Interviewer: The target is a glutathione S-transferase C-terminal domain-containing protein from Pentapetalae.

Target sequence: MYFVSKNLKKKYNITDERASLYEAAETWVDALNGRDFLGGSKPNLADLAVFGVLRPIRYLKSGKDMVENTRIGSWYSRMESVVGQPSKVQA

Starting binder: SDDDEEEGLSPEERRKLRKKKRKKFLKFVKKARKNLVKLYRKRDGAGDDADERERRLEKEFKNNPKVRKAVMAVMDAVFMVMLNNAVQ

Folding the sequences together gives this model.
């Protein structure tokens, strides 16, 4: 009971910046308009700019929560595949 | 701890400090974008026409307010997250 109550209070006390991050992520996904990237089948400069801004926080608590609570995760993973070097061990 | 740079500042002083930090953040964003563009061009095989591609992107922003709004919202939101969490 005590532990659960603390977690609920923490969740309800999410600050405006966390809510703004989720809203921005959803706005970005809406702007994709069903495409894999804003640039269509390949990223454009806007995709790269947004990815570059999100990359420093992606694996922090805020970035993990963003991917958990919004639809942006699939686009982010597609950008990582294109820009982050896929490592492949030579056979 | 209690070493928040904003501790003891008036609301106006807090605004000025955040504006200064926003300028530094925007410089960081520009640099990160340039590095990612370089990396992506190597992988995509794009030529030496960076100015033309930036001109096309700028035109795309002018002609699509939904895209411009979305990009700015992400930049502003990440800035606020980084400001509050002070990640080194």

Designer: Every structure and binding effect here is a computed prediction, and none is a measurement.

Interviewer: The first step makes three swaps in the binder: V29M, R43M and L57V. Val29 touches target Val53, Arg43 rests on target Val82 and hydrogen-bonds to its backbone, and Leu57 meets target Leu45 and Ala46. What happens?

Designer: Predicted binding is far weaker, so the starting binder remains the parent, the best design so far. The variant cannot be placed reliably on the target, leaving no contacts to show which swap is responsible.

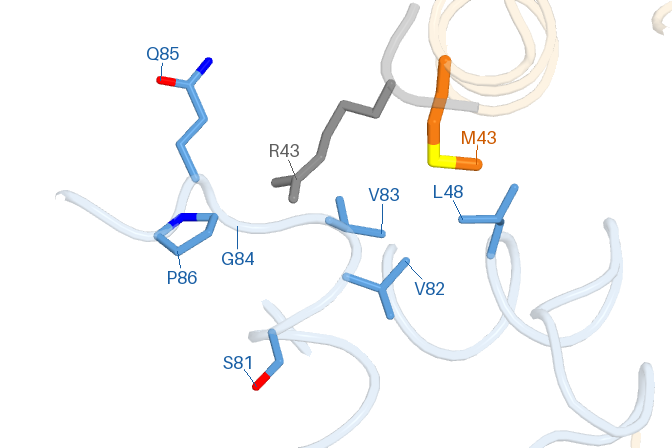
R43M near target Val82 and Val83, with the variant overlaid on the parent's pose, the old side chain gray, the new one orange and target residues blue. Throughout, dashed lines are the polar contacts of just the one model drawn; the text goes by what most predictions agree on, which may be fewer bonds.

Interviewer: What about L39Y alone? Leu39, in the binder's first helix, lies against target Val83.

Designer: It is expected to hurt badly. Again the binding pose is uncertain, so it is only a guess that tyrosine's larger, rigid ring fits poorly there.

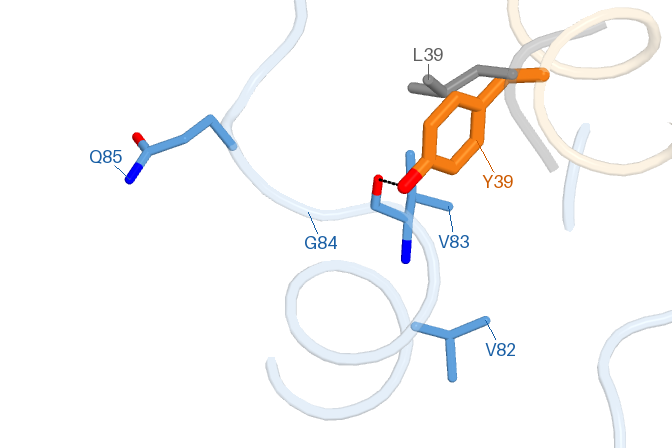
L39Y beside target Val82, Val83 and Gly84.

Interviewer: Take R33K, L57F and V71G, one in each binder helix. Arg33 contacts target Ala49, Leu57 target Leu45 and Ala46, and Val71 target Val50.

Designer: The set is predicted to be neutral, and the parent stays. Lys33 keeps its partner, Phe57 adds target Asn44, and Gly71 only grazes target Trp28 and Val50. A gain at one site may offset a loss at another.

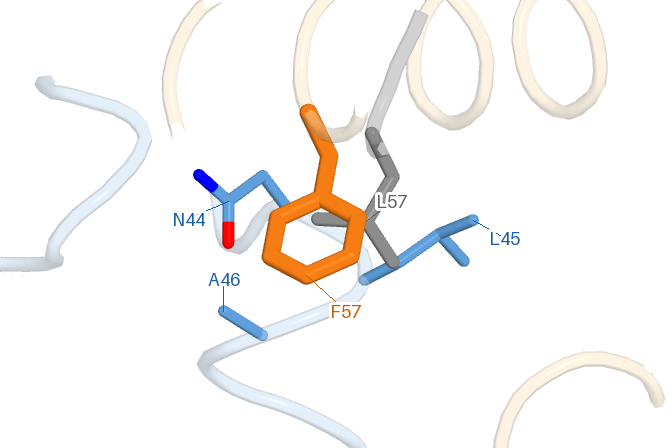
L57F with target Asn44, Leu45 and Ala46.

Interviewer: Now L57F comes with V37E and A70Q. Binder Leu57 sits as before, Val37 brushes target Leu45 and Leu48, and Ala70 rests on target Thr27 and Trp28.

Designer: Predicted binding hardly moves, so nothing is kept. Glu37 lies closer against both leucines and Phe57 touches target Leu45, but Gln70 only skims target Thr27 and Ala31. These changes may roughly cancel.

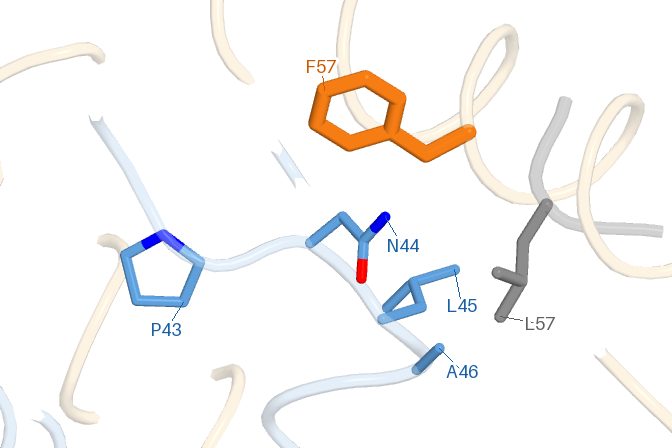
L57F alongside target Pro43, Asn44, Leu45 and Ala46.

Interviewer: How does V81L fare? Val81, in the binder's third helix, touches target Glu17 and Leu21.

Designer: It is predicted to bind far better and becomes the parent. Leu81 has the same partners, while binder Val87 gains contact with target Ile57 and backbone hydrogen bonds to target Ser62. Binder Met82 loses target Ile57. Leucine reaches farther than valine and suits a helix better, so it may improve the local fit and help position the tail.

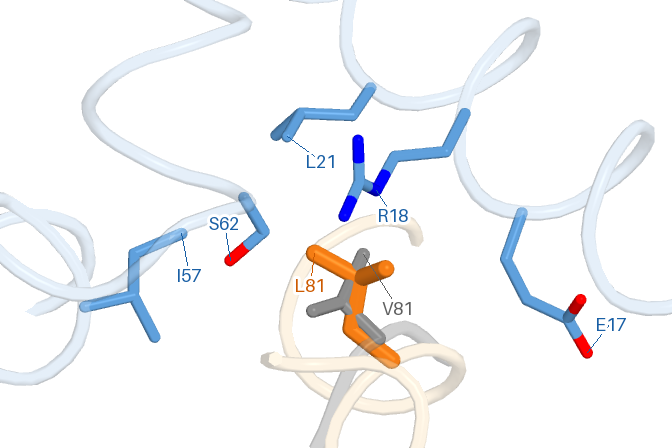
V81L among target Glu17, Leu21, Ile57 and Ser62.

Interviewer: On that parent, V37I enlarges a binder residue in light contact with target Leu45 and Leu48. What follows?

Designer: Predicted binding is weaker, and valine stays. Ile37 settles against target Leu45, as does binder Leu57. The contacts don't explain the decline.

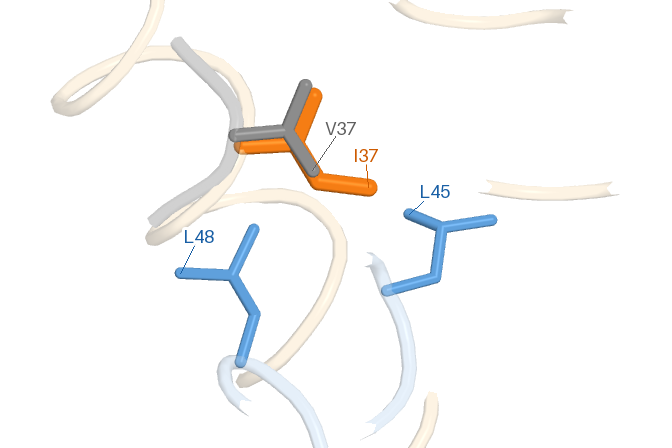
V37I next to target Leu45 and Leu48.

Interviewer: And A32L with V78I? Binder Ala32 just reaches target Gly52, and Val78 leans on target Val53.

Designer: The pair is predicted to be deleterious and is dropped. Ile78 adds target Leu54 and Ile57, while Leu32 still hardly meets Gly52. Binder Phe28 loses target Pro56, and binder Ala77 loses target Ser20, so the added bulk may disturb packing elsewhere.

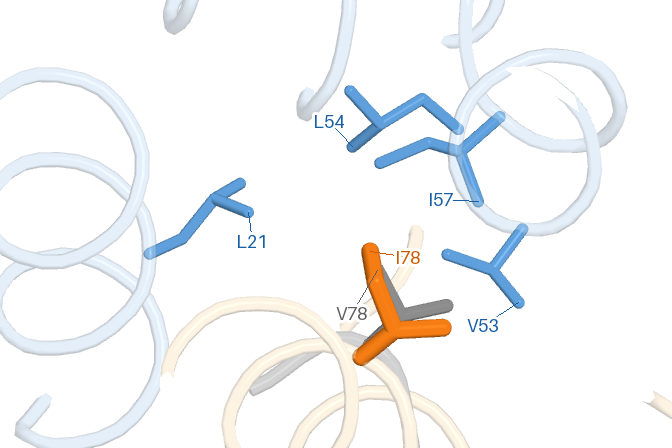
V78I with target Val53, Leu54 and Ile57.

Interviewer: D44H replaces binder Asp44, which forms a salt bridge with target Lys42. What is the effect?

Designer: It is expected to make little difference, so the parent is unchanged. His44 rests on target Val82 and hydrogen-bonds to its backbone, which plausibly compensates for the lost charge pair.

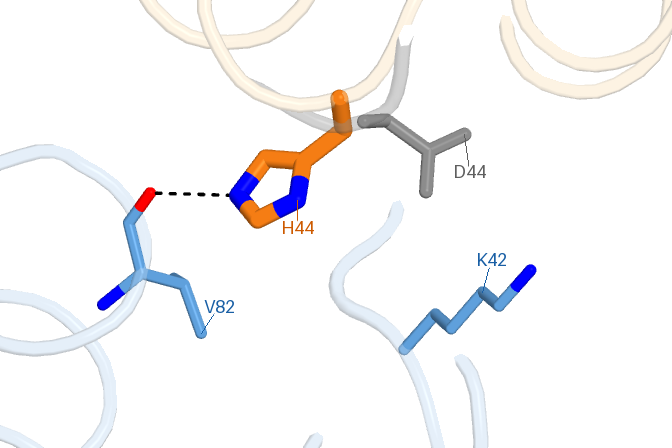
D44H near target Lys42 and Val82.

Interviewer: What about A77E, where the binder's alanine sits against target Ser20 and Leu21?

Designer: That is predicted to be neutral and isn't carried forward. Glu77 keeps both partners and adds target Ala24. Its carbon stem may supply the packing that alanine did, with no net benefit from the charge.

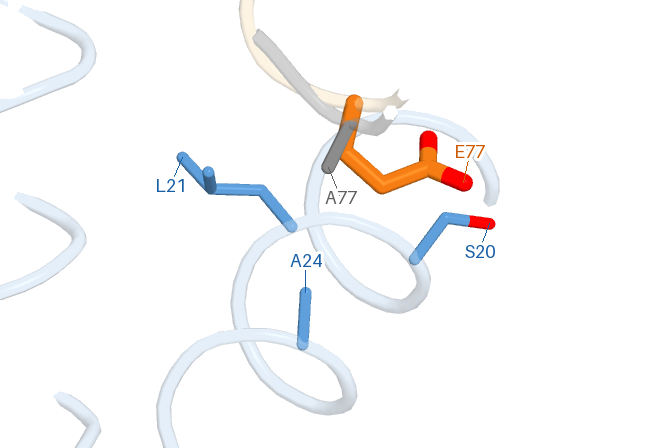
A77E beside target Ser20, Leu21 and Ala24.

Interviewer: The next step combines L36G, L57E and L81V. Binder Leu36 nestles among target Leu48, Phe51 and Val83. In this parent, Leu57 touches target Asn44, and Leu81 target Glu17 and Leu21.

Designer: The variant is predicted to bind much worse and is set aside. The binder shifts position, Gly36 makes only faint contacts, and Val81 loses Glu17, although Glu57 hydrogen-bonds to the backbone of target Leu45. Reversing V81L probably contributes, as may removing a hydrophobic side chain at position 36, but their shares can't be separated.

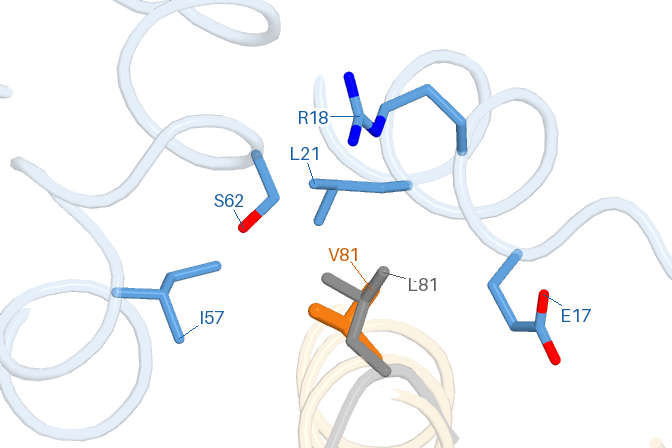
L81V with target Glu17, Arg18 and Leu21.

Interviewer: Consider A32H, Y40L and M80Y. Binder Ala32 and Met80 lightly touch target Gly52 and Glu17, respectively, while Tyr40 spans target Pro43, Leu48, Val82 and Val83.

Designer: Together they are expected to hurt, so the parent stands. His32 and Tyr80 engage their partners more fully, but Leu40 keeps only Leu48, and binder Asp44 loses its salt bridge. Giving up the broad aromatic ring is a plausible cause, though it isn't isolated.

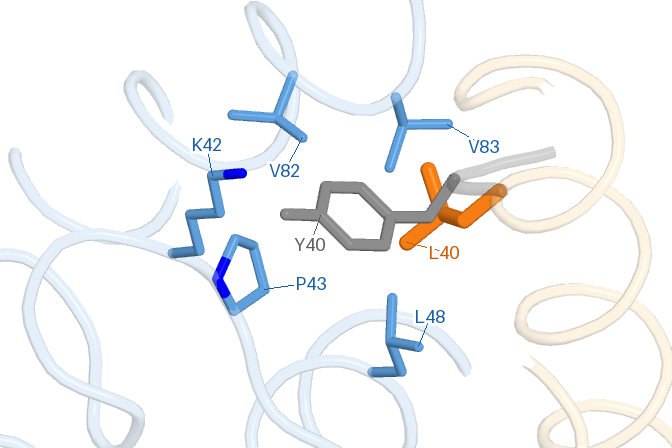
Y40L among target Pro43, Leu48, Val82 and Val83.

Interviewer: What does L36W do alone, at the binder leucine that meets target Leu48, Phe51 and Val83?

Designer: Predicted binding is much weaker, and leucine stays. Trp36 retains Phe51 and Val83 but trades Leu48 for target Arg55. This hydrophobic patch seems to need a particular size and shape, and tryptophan may be too bulky.

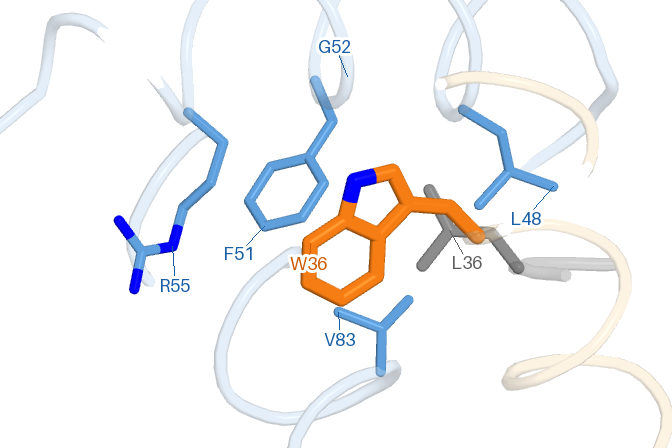
L36W with target Leu48, Phe51, Arg55 and Val83.

Interviewer: Next come V78W, L81M and Q88D. Binder Val78 contacts target Val53, Leu81 contacts target Glu17 and Leu21, and Gln88 makes a backbone hydrogen bond to target Arg18.

Designer: The combination is predicted to be strongly deleterious and is discarded. Trp78 adds target Ile57 and a hydrogen bond to Val53's backbone, Met81 keeps leucine's partners, and Asp88 pairs backbones with target Lys61. However, binder Val87 loses target Leu60 and its backbone pairing with target Ser62. The swaps may dislodge the tail, though none can be blamed alone.

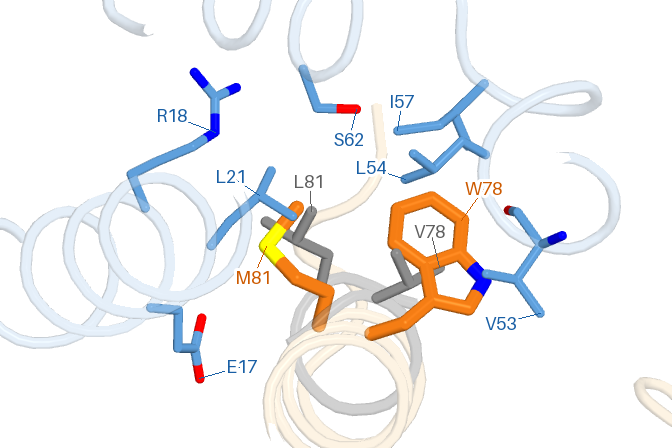
L81M and V78W near target Glu17, Leu21, Val53 and Ile57.

Interviewer: How about L57E, F61M and N85K? In the binder's second helix, Leu57 touches target Asn44 and Phe61 grazes target Ala46. Asn85, in the tail, has no consistent partner.

Designer: Predicted binding is stronger, and all three enter the parent. Glu57 keeps Asn44 and hydrogen-bonds to the backbone of target Leu45, Met61 lies against target Leu45 and Ala46, and Lys85 stays free. A carboxylate can accept a bond from an exposed backbone amide at a helix's start, and flexible methionine may fit more snugly than a ring. The credit belongs to the set, especially as Glu57 made that bond in a losing variant too.

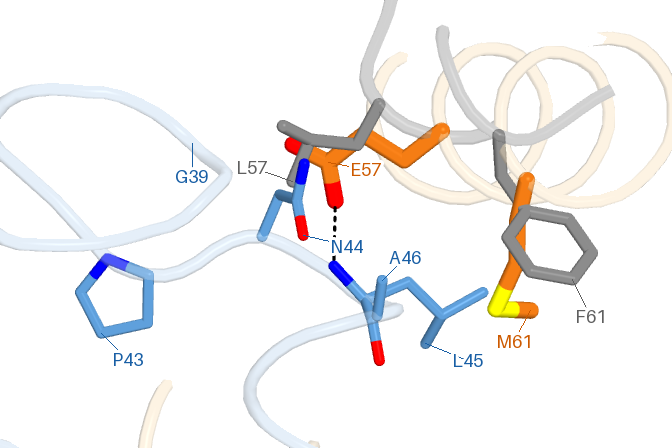
L57E and F61M beside target Asn44, Leu45 and Ala46.

Interviewer: From there, what about E58W with L81P? Binder Glu58 rests on target Leu45, and Leu81 on target Glu17 and Leu21.

Designer: They are expected to hurt greatly, and neither is kept. Trp58 still meets Leu45, but Pro81 retains only a slight touch on Glu17, and binder Val87 loses target Ile57. Proline is the likelier cause, since it lacks both leucine's reach and the amide hydrogen that supports a helix.

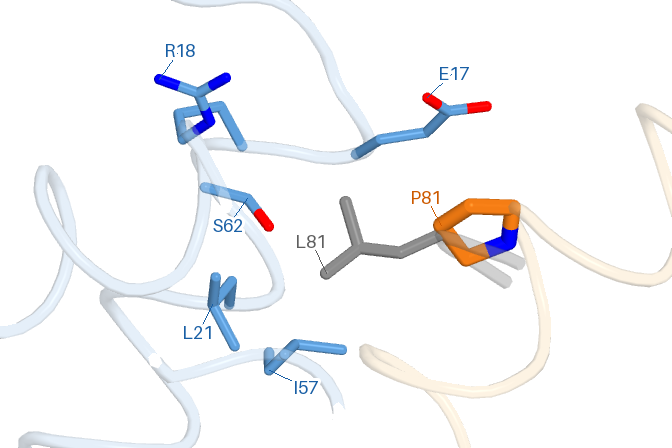
L81P with target Glu17, Leu21 and Ile57.

Interviewer: Now V29A is paired with D44H. Binder Val29 touches target Val53, and Asp44 has its salt bridge to target Lys42.

Designer: This pair is predicted to be beneficial and gives a new parent. Ala29 scarcely reaches Val53, while His44 again contacts target Val82 and bonds to its backbone. Binder Phe25 gains target Val53 and binder Met75 gains target Ala49, though binder Phe28 and Tyr40 lose contacts. The smaller alanine may let the helices settle differently. D44H alone was neutral in an earlier parent, which points to V29A or the combination without deciding between them.

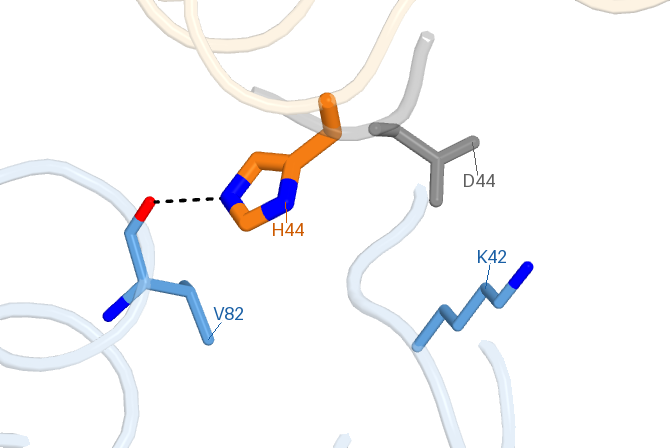
D44H alongside target Lys42 and Val82.

Interviewer: Take E57Q, V74I and V87A. Binder Glu57 engages target Asn44 and the Leu45 backbone, and Val74 meets target Ala24, Val50 and Leu54. Binder Val87 touches target Ile57 and Leu60, with backbone bonds to Ser62.

Designer: Predicted binding is about the same, so the parent holds. Gln57 preserves the hydrogen bond, and Ile74 adds target Trp28. Ala87 moves to target Glu17 and Arg18, while binder Gln88 takes over the Ser62 bonds. The tail seems able to rearrange, and position 57 may not need a charge.

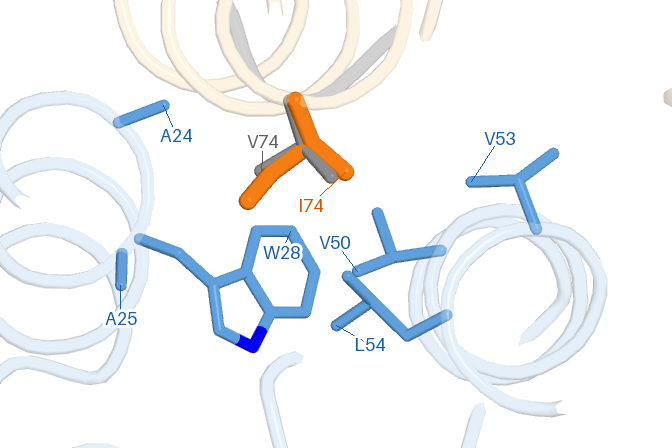
V74I among target Ala24, Trp28, Val50 and Leu54.

Interviewer: What does A86E do? Ala86, in the binder's tail, lies against target Glu17.

Designer: It is predicted to be neutral, and alanine remains. Glu86 keeps that contact, bringing two negative charges close, and gains a backbone hydrogen bond to target Arg18. The bond may balance the repulsion.

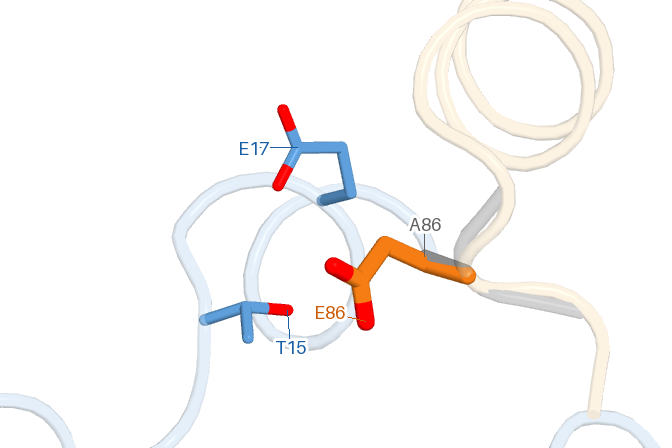
A86E near target Thr15 and Glu17.

Interviewer: And A32N with A73Y? Binder Ala32 now sits against target Gly52, and Ala73 against target Ala24.

Designer: They are expected neither to help nor to hurt, and aren't retained. Asn32 hydrogen-bonds to Gly52's backbone, and Tyr73 extends to target Glu23 and Thr27. Binder Val78 loses target Val53, which may cancel those gains.

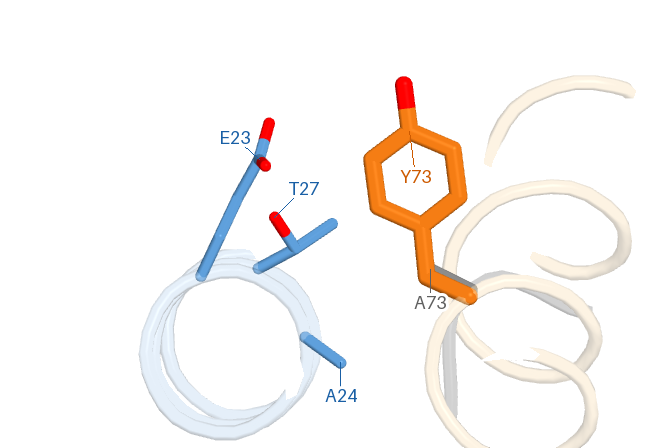
A73Y beside target Glu23, Ala24 and Thr27.

Interviewer: Which design ranks best overall?

Designer: The one carrying V29A, D44H, L57E, F61M, V81L and N85K. It is predicted to bind far better than the start, and its interface is modelled with confidence.

Its sequence: SDDDEEEGLSPEERRKLRKKKRKKFLKFAKKARKNLVKLYRKRHGAGDDADERERREEKEMKNNPKVRKAVMAVMDAVFMLMLNKAVQ

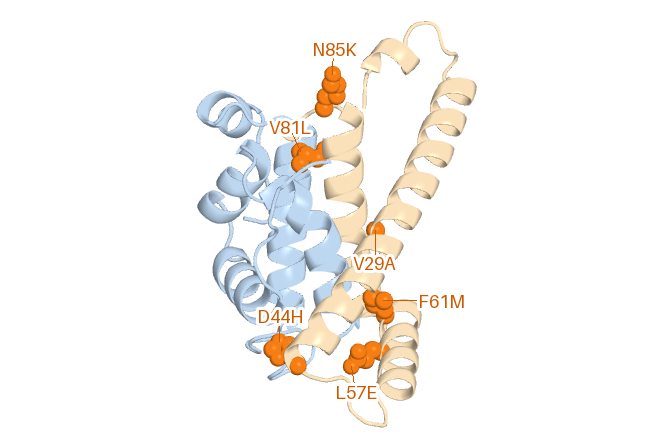
The whole final complex, with the target pale blue, the binder pale orange and side chains that differ from the start as orange spheres.

Interviewer: So what does this target want from a binder?

Designer: The predictions favor hydrophobic side chains of well-matched size, supported by hydrogen bonds to the target's backbone. The clearest preference is leucine at binder position 81, near target Glu17 and Leu21. In the same helix, the binder's alanines at 70, 73 and 77 face the target helix running through Ser20 and Trp28, and its valines at 71, 74 and 78 cover target Val50, Val53 and Leu54.

In the binder's first helix, they favor Leu36 against target Leu48 and Phe51, and leucine over tyrosine at 39. With less certainty, because the swaps came in groups, they favor tyrosine at 40 and a small residue at 29 together with His44. The same caution applies to a hydrogen-bond acceptor at binder position 57 and methionine at 61, both beside target Leu45, and to a tail that bonds with target Ser62.

They argue against tryptophan at binder position 36, tyrosine at 39 and isoleucine at 37, and probably against glycine at 36, proline at 81 and extra bulk at 78. Added contact alone is a poor guide, since several larger side chains touch more of the target without improving predicted binding.